Reading an antibody interface on DCN1

A glutamate on a loop, with a leucine on one side and another glutamate on the other, sums up this site: acidic and nonpolar side chains lie close together. The target is Defective in cullin neddylation protein 1 (DCN1) from Yarrowia lipolytica, and the binder is an antibody Fv. All structures and binding effects here are model predictions, so experiments might show otherwise.

Target sequence: MVRSDWRAQEIRRVMTFTGSKEKTARDALEKFDWNVEVAIDHILNTPQVDLSGASKVFDKYRNADSDEIDLDGTIQYITDLGLSLEEPTVLAVAMTAGSPSVGTFTRKPFVEGWAAIGGDTLPAQQKLCRSFAESMTSLNADFQKIYKFTYGFLLQEGQRVLPQETAVDYWRLLLTGKYEHLDKWLSFVTEKYKRNISRDAWNMLYEFMLFQAKDPSLESYDEDGAWPSVIDEYVEFLKE

Starting design: VH: QVQLQQSGPRLVRPSQTLSLTCAISGDSVSSNNAAWSWIRQSPSRGLEWLGVTVYRSKWYNKYAVSVESRITVNPDTSRNQFTLQLNSVTPEDTALYYCAYLKLITQGGIYFDYWGQGTLVTVSS VL: QSALTQPASVSGSPGQSITISCTGTSSDVGRYNYVHWYQQHPDKAPKVLLYEVSDRPSGVSSRFSGSKSGNTASLTISGLQAEDQADYHCQSYDSSSTYVFGGGTKLTVL

Predicted structure:
């Protein structure tokens, strides 16, 4: 059949050029109306990640009715990772697996997030969690991503700012042992500031902590600079 | 802070349905950071967890095996409350009933932070 | 038929230290760090005293401490005071039973 012969030839051309398997080549050709150049370009520019391993891990903990990892499943999963529910490393897991909120994982973000970093089995995820814990021992760029992620993770539907009590709990969780002046910051927030926490205030505290580590006396602090007013107020509180 | 106020009858006849209400102030029944529970206490059984309702994009419920065939816990977002319904009660269901706020920390700390005042329910003819 | 075993009663004199045990199994206390303690005064609702074995909420005295070894968790009250006279309940988590409680311990201050 002439029509079948030319399609098989095009599939083989895509496979040869890209190193892909027949199904990948055929699926791309079908998606792009058998345009070989577009199919090749798509395959070469789309990472080929095997999702089956992380999907099997998800299946172990999911609620079969909802196809989500619910509160019970989350408790069992985090425990099996070798983590306590109240340790900061759990937030790195939540970020990696795209958890939408406390006590929940959904399939697509979970599977894609773990697969992207080689978390294809529960033991591989356990090993990655040890690496996460190591990266969270200091104020660095990787920890800053987890810190910034945490604000949105904690917001309730319809909230625009984080309740102060929640922010205080998670500042203690994230920053104990990492920010020397944490107790002063928390005292300022609860005793003077007394407002709910904006995303900007949350994010800019991290930038201030980095600044203060380099200039502990705050000698170069510029009240006319790009700092939000909450940080200006905190600096004034520190001088009292 | 969160406060829980209970209401409902104190005397229920055997085979009837026990219905209790817990009104919430200081948080929303649909809060991402909380789950809402019923717990009862009797001299013979001590504290006994009965069930929980929680909102995570939709409502999820879980019930203790001992009562799962007879219990329903229903949230009511318009009144910011949740209810207990326990069907086909017997004298063994006589207890002090509490509603409670299950605090979630990170991915789900699991202790009961705020409790209602308690409602002593007697099941007797 | 409590899932967790506590002594029915303990007693101590003011200033003494006492310990209340909570024994579960390898599927609850032995598996999870989700062991919590509640204090309950007469005619009052329980109040969380410790969570995650040893963590104290704000406002709870450092006289209250917790530990766990194997399948047994312990609440220790040091410097016993008259106001500590209450019932004490432990709680854990089990994947089959969900939230499980001990039978409770009545503490008498002599």
């Amino acid at each position: 059949m002439v029509r079948s012969d030319w399609r098989a030839q095009e599939i083989r051309r895509v496979m040869t050029f890209t190193g892909s398997k027949e199904k990948t080549a055929r699926d791309a050709l079908e998606k792009f109306d058998w345009n070989v150049e577009v199919a090749i370009d798509h395959i070469l520019n789309t990472p080929q990640v095997d999702l089956s391993g992380a999907s099997k891990v998800f299946d172990k903990y999911r609620n079969a009715d909802s196809d989500e990892i619910d509160l019970d499943g989350t408790i069992q999963y985090i425990t099996d990772l070798g983590l306590s529910l109240e340790e900061p490393t759990v937030l790195a897991v939540a970020m990696t697996a795209g958890s939408p909120s406390v006590g929940t994982f959904t399939r697509k973000p979970f599977v894609e997030g773990w697969a992207a970093i080689g978390g294809d089995t529960l033991p591989a995820q356990q090993k990655l969690c040890r690496s996460f814990a190591e990266s969270m021992t200091s104020l660095n760029a990787d920890f800053q991503k987890i810190y910034k992620f945490t604000y949105g993770f904690l917001l309730q539907e319809g909230q625009r700012v984080l309740p102060q009590e929640t922010a205080v709990d998670y500042w203690r969780l994230l920053l104990t042992g990492k920010y020397e002046h944490l107790d002063k910051w928390l005292s300022f927030v609860t005793e003077k500031y007394k407002r709910n926490i904006s995303r900007d205030a949350w994010n800019m505290l991290y930038e201030f902590m980095l600044f203060q580590a380099k200039d502990p006396s705050l000698e170069s602090y510029d009240e006319d600079g790009a700092w939000p007013s909450v940080i200006d107020e905190y600096v004034e509180f520190l001088k009292e | 802070q969160v406060q829980l106020q209970q209401s409902g009858p104190r005397l229920v006849r055997p085979s009837q349905t026990l219905s209790l209400t817990c009104a919430i102030s200081g948080d929303s029944v649909s809060s991402n950071n909380a789950a809402w529970s019923w717990i009862r206490q009797s001299p013979s059984r001590g504290l006994e967890w009965l069930g929980v309702t929680v909102y995570r994009s939709k409502w999820y419920n879980k019930y203790a095996v001992s009562v799962e065939s007879r219990i329903t816990v229903n949230p009511d977002t318009s009144r910011n409350q949740f209810t207990l319904q326990l069907n086909s009660v017997t004298p063994e269901d006589t207890a002090l009933y509490y509603c409670a706020y299950l605090k979630l920390i990170t991915q789900g700390g699991i202790y009961f932070d705020y409790w209602g005042q308690g409602t002593l329910v007697t099941v007797s003819s | 038929q409590s899932a967790l075993t506590q002594p029915a009663s303990v007693s101590g004199s003011p200033g003494q230290s006492i310990t209340i045990s909570c024994t579960g199994t390898s599927s609850d206390v032995g598996r999870y760090n989700y062991v919590h303690w509640y204090q309950q005064h007469p005619d009052k609702a329980p109040k969380v005293l410790l969570y995650e074995v040893s963590d104290r909420p704000s406002g709870v005295s450092s006289r209250f401490s917790g530990s766990k070894s194997g399948n047994t968790a312990s609440l220790t009250i040091s410097g016993l005071q008259a106001e500590d006279q209450a019932d004490y309940h432990c709680q854990s988590y089990d994947s089959s039973s969900t939230y499980v409680f001990g039978g409770g311990t009545k503490l008498t201050v002599l």

Numbering runs sequentially along each chain, and residues without a heavy-chain or light-chain label belong to the target. Initially, heavy-chain Leu104, Thr106 and Gln107 of CDR-H3 reach the nonpolar part of the site, while heavy-chain Lys62, heavy-chain Lys103 and light-chain Arg31 pair with Asp72, Asp169 and Asp80, respectively. Each design is built on and compared with the best so far, the incumbent.

When introduced together, heavy-chain N33I and Q107M greatly improve predicted binding. In CDR-H1, isoleucine rests against Thr166, which asparagine only brushes. In CDR-H3, methionine gives up glutamine's hydrogen bond to Ser99, keeps Thr74, Val90 and Phe105, and adds packing with Ala94, Gly103 and Phe153. Nonpolar side chains plausibly suit these surroundings, but neither mutation can be credited alone. This design becomes the incumbent.

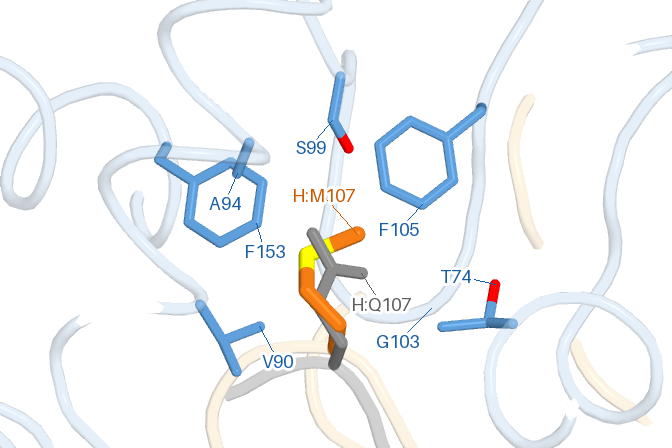
Heavy-chain Q107M, with the old side chain gray, the new one orange, and target residues including Val90, Phe105 and Phe153 blue. The close-ups each come from a single predicted structure, whose polar contacts are dashed; the text counts only contacts that most of the models share.

The heavy-chain S30L variant's predicted engagement with the target remains steady. Serine and leucine alike only graze Gln156 from CDR-H1, so the added bulk seems to find nothing to cover. The incumbent stays.

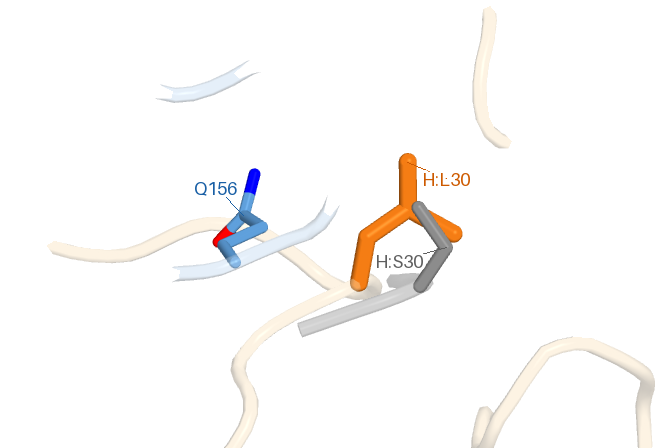
Heavy-chain S30L beside target Gln156.

Were the binder to take on heavy-chain Y101H, the expected result would be essentially unchanged binding. Neither ring holds a lasting contact with the target from this position early in CDR-H3, and the tyrosine is kept.

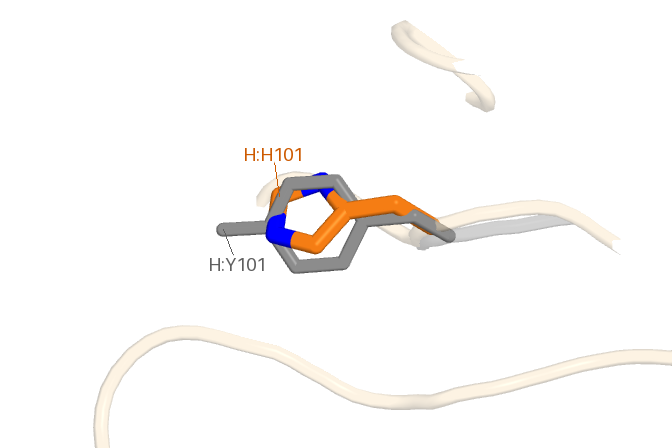
Heavy-chain Y101H, with no target residue near enough to draw.

At the same position, heavy-chain Y101R improves predicted binding. Arginine makes no sustained target contact either, and heavy-chain Ser31 loses its hydrogen bond to Gln156, so the contacts do not explain the gain. A full positive charge, which tyrosine and usually histidine lack, may attract this acidic surface from a distance. The mutation is carried forward.

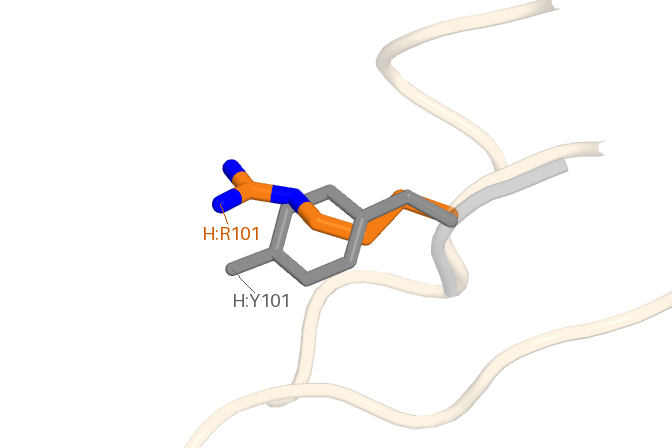
Heavy-chain Y101R, with no target residue within drawing range.

The heavy-chain V54E variant's modelled engagement holds about level. Valine at this CDR-H2 position has no stable partner, whereas glutamate reaches Leu71. Any benefit may be offset by placing an acid near Asp70 and Asp72. The incumbent stands.

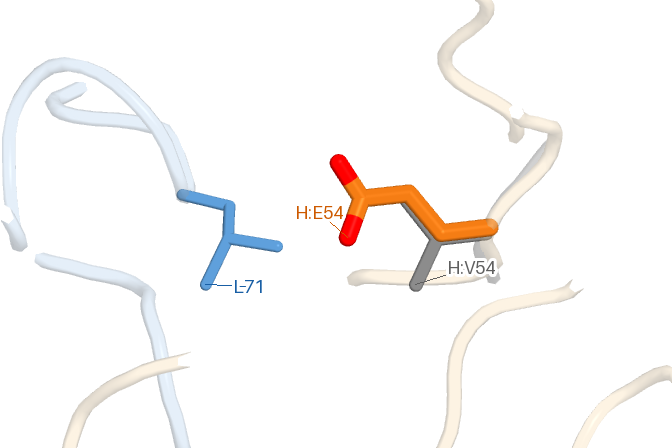
Heavy-chain V54E beside target Leu71.

Were the binder to adopt heavy-chain M107T, predicted binding would hardly change. Threonine gives up methionine's broad packing, including Val90, Phe105 and Phe153, and lies against Leu173. Its neighbours may compensate: heavy-chain Thr106 gains a backbone hydrogen bond with Glu86, and heavy-chain Ile110 meets Leu85. Methionine is retained, although it appears replaceable.

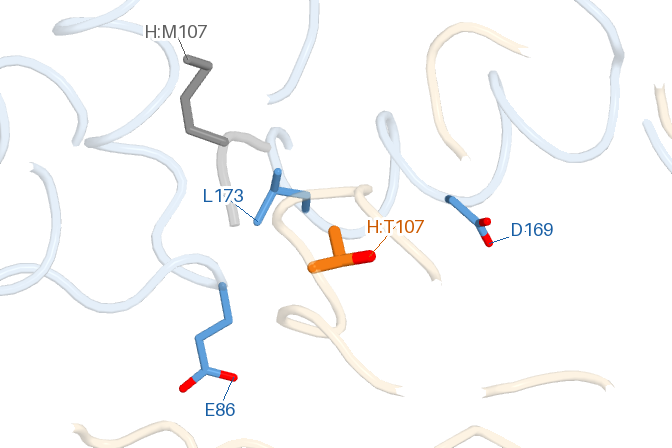
Heavy-chain M107T, with the old binder laid onto the new pose, near target Glu86, Asp169 and Leu173.

When introduced into the incumbent, heavy-chain V54Y improves computed binding. Unlike valine, tyrosine both leans on Leu71 and hydrogen-bonds to its backbone, while heavy-chain Lys58 gains a salt bridge with Glu68. Since glutamate also reaches Leu71 without benefit, the advantage may lie in an uncharged ring that can donate a hydrogen bond. This design becomes the incumbent.

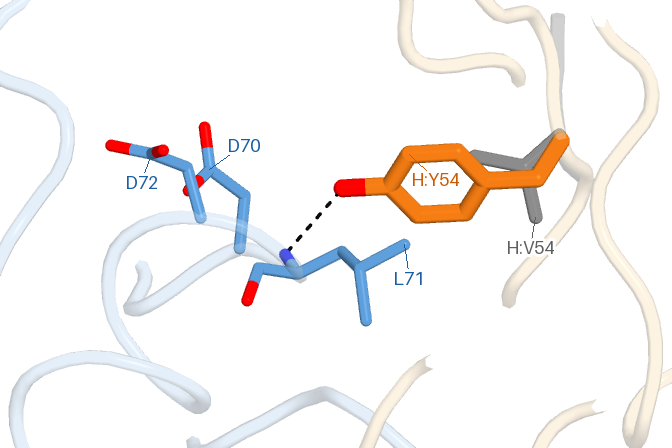
Heavy-chain V54Y with target Asp70, Leu71 and Asp72.

With heavy-chain V52K and T106R, engagement is predicted to fade. Lysine forms a salt bridge with Asp72, where valine has no regular contact. Arginine pairs with Glu86 and Asp169, but forfeits threonine's hydrogen bond to the Leu85 backbone and its packing against Val90 and Leu91. Heavy-chain Lys103 also loses its bridge to Asp169. The new charge pairs may not repay the loss of a snug fit, though the two effects cannot be separated. Neither mutation is kept.

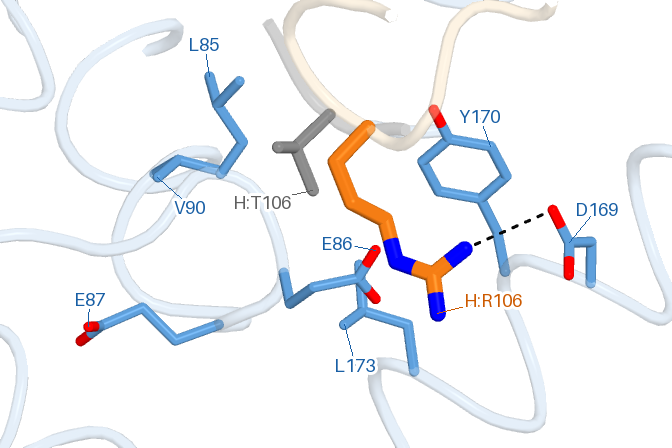
Heavy-chain T106R among target residues including Leu85, Glu86, Asp169 and Tyr170.

Were the binder to take on heavy-chain Y54L and I110H, the predicted result would be weaker binding. Leucine loses tyrosine's packing and hydrogen bond at Leu71. Histidine preserves isoleucine's contact with Leu85 and adds Glu86. Losing the tyrosine is a plausible cause, given its advantage over valine, but histidine may contribute. The incumbent stays.

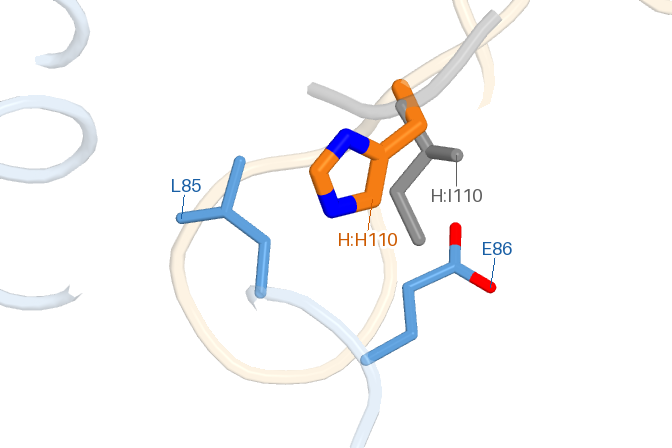
Heavy-chain I110H beside target Leu85 and Glu86.

Introduced together, heavy-chain V52G and light-chain S95L have no appreciable effect on modelled binding. Neither valine nor glycine consistently reaches the target, and in CDR-L3 leucine lies against Gln76 just as serine does. The pair is set aside.

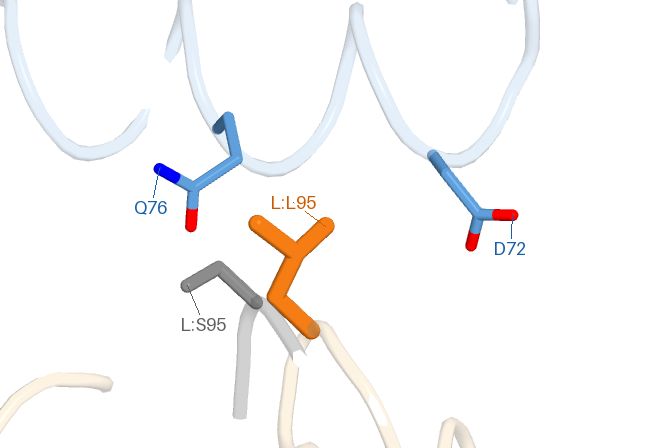
Light-chain S95L near target Asp72 and Gln76.

With heavy-chain V52R and light-chain D55K, predicted engagement intensifies slightly. Arginine reaches where valine does not, touching Leu71 and forming a salt bridge with Asp72. In CDR-L2, lysine replaces an aspartate lying close to the like-charged Glu86; it forms a salt bridge there and hydrogen-bonds to Ser84 and the Glu86 backbone. Both mutations plausibly complement the acidic surface, though their shares are unknown. Both join the incumbent.

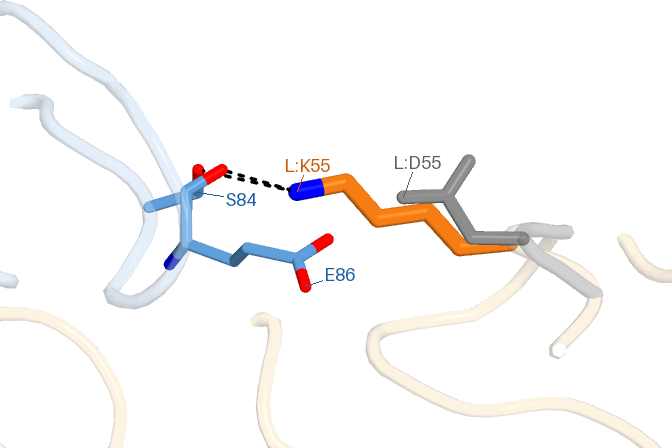
Light-chain D55K with target Ser84 and Glu86.

Were the binder to acquire heavy-chain S31T and L104W, binding would be expected to weaken. Threonine, like serine, only skims Gln156. Tryptophan keeps leucine's contacts with Leu71 and Val102 and adds Gly103, but heavy-chain Ile105 loses Glu86 and heavy-chain Thr106 loses Leu91. The large ring may unsettle CDR-H3, although neither mutation is tested alone. The incumbent stands.

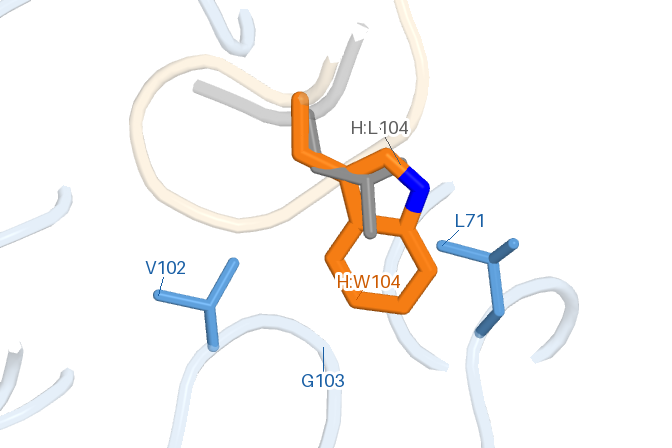
Heavy-chain L104W with target Leu71, Val102 and Gly103.

When introduced into this binder, heavy-chain I33W leaves predicted binding about the same. Tryptophan trades isoleucine's contact with Thr166 for Gln156 and Pro163, apparently an even exchange. Isoleucine is retained.

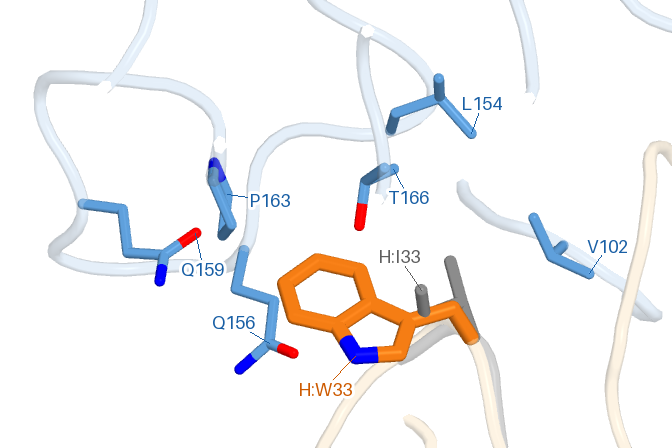
Heavy-chain I33W among target residues including Gln156, Pro163 and Thr166.

The heavy-chain Y55A variant's computed engagement remains steady. Tyrosine only brushes Glu157 and alanine has no lasting contact, so the ring seems to contribute little. The CDR-H3 contacts with Glu86 and Leu91 lost in the L104W design disappear here too, which cautions against blaming them for that result. The incumbent is unchanged.

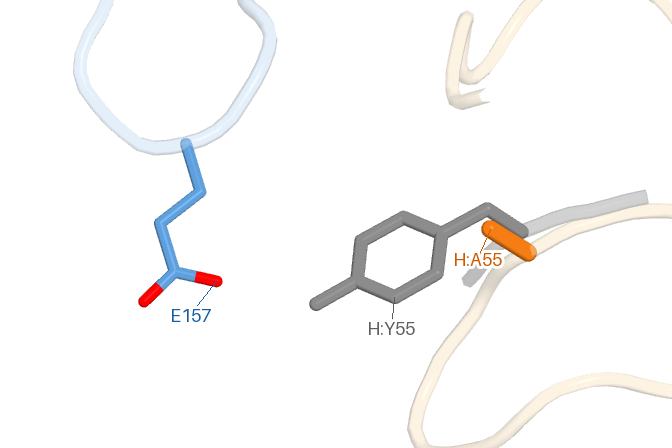
Heavy-chain Y55A near target Glu157.

The best design overall carries heavy-chain N33I, V52R, V54Y, Y101R and Q107M with light-chain D55K. It is predicted to bind far better than the start, and its interface is modelled with confidence.

Final design: VH: QVQLQQSGPRLVRPSQTLSLTCAISGDSVSSNIAAWSWIRQSPSRGLEWLGRTYYRSKWYNKYAVSVESRITVNPDTSRNQFTLQLNSVTPEDTALYYCARLKLITMGGIYFDYWGQGTLVTVSS VL: QSALTQPASVSGSPGQSITISCTGTSSDVGRYNYVHWYQQHPDKAPKVLLYEVSKRPSGVSSRFSGSKSGNTASLTISGLQAEDQADYHCQSYDSSSTYVFGGGTKLTVL

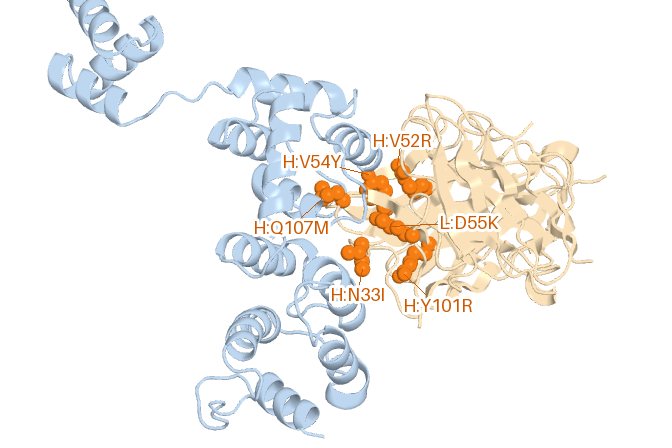
The whole final complex, with the target pale blue, the binder pale orange, and side chains that differ from the start as orange spheres.

The predictions favor a binder that covers the nonpolar part of this site with CDR-H3: heavy-chain Leu104 on Leu71 and Val102, heavy-chain Thr106 bonded to the Leu85 backbone, and heavy-chain Met107 against Phe105 and Phe153, though threonine serves about as well there. Alongside, they favor heavy-chain Tyr54 for its ring and hydrogen bond at Leu71, and accept isoleucine or tryptophan at heavy-chain position 33.

Around this core, the predictions favor positive charge: heavy-chain Arg52 and Lys62 at Asp72, heavy-chain Lys103 at Asp169, light-chain Arg31 at Asp80, light-chain Lys55 at Glu86, and heavy-chain Arg101 even without a fixed partner. On the evidence of paired mutations, the changes to avoid are much bulkier side chains at heavy-chain positions 104 and 106, even when they add contacts, and removal of heavy-chain Tyr54.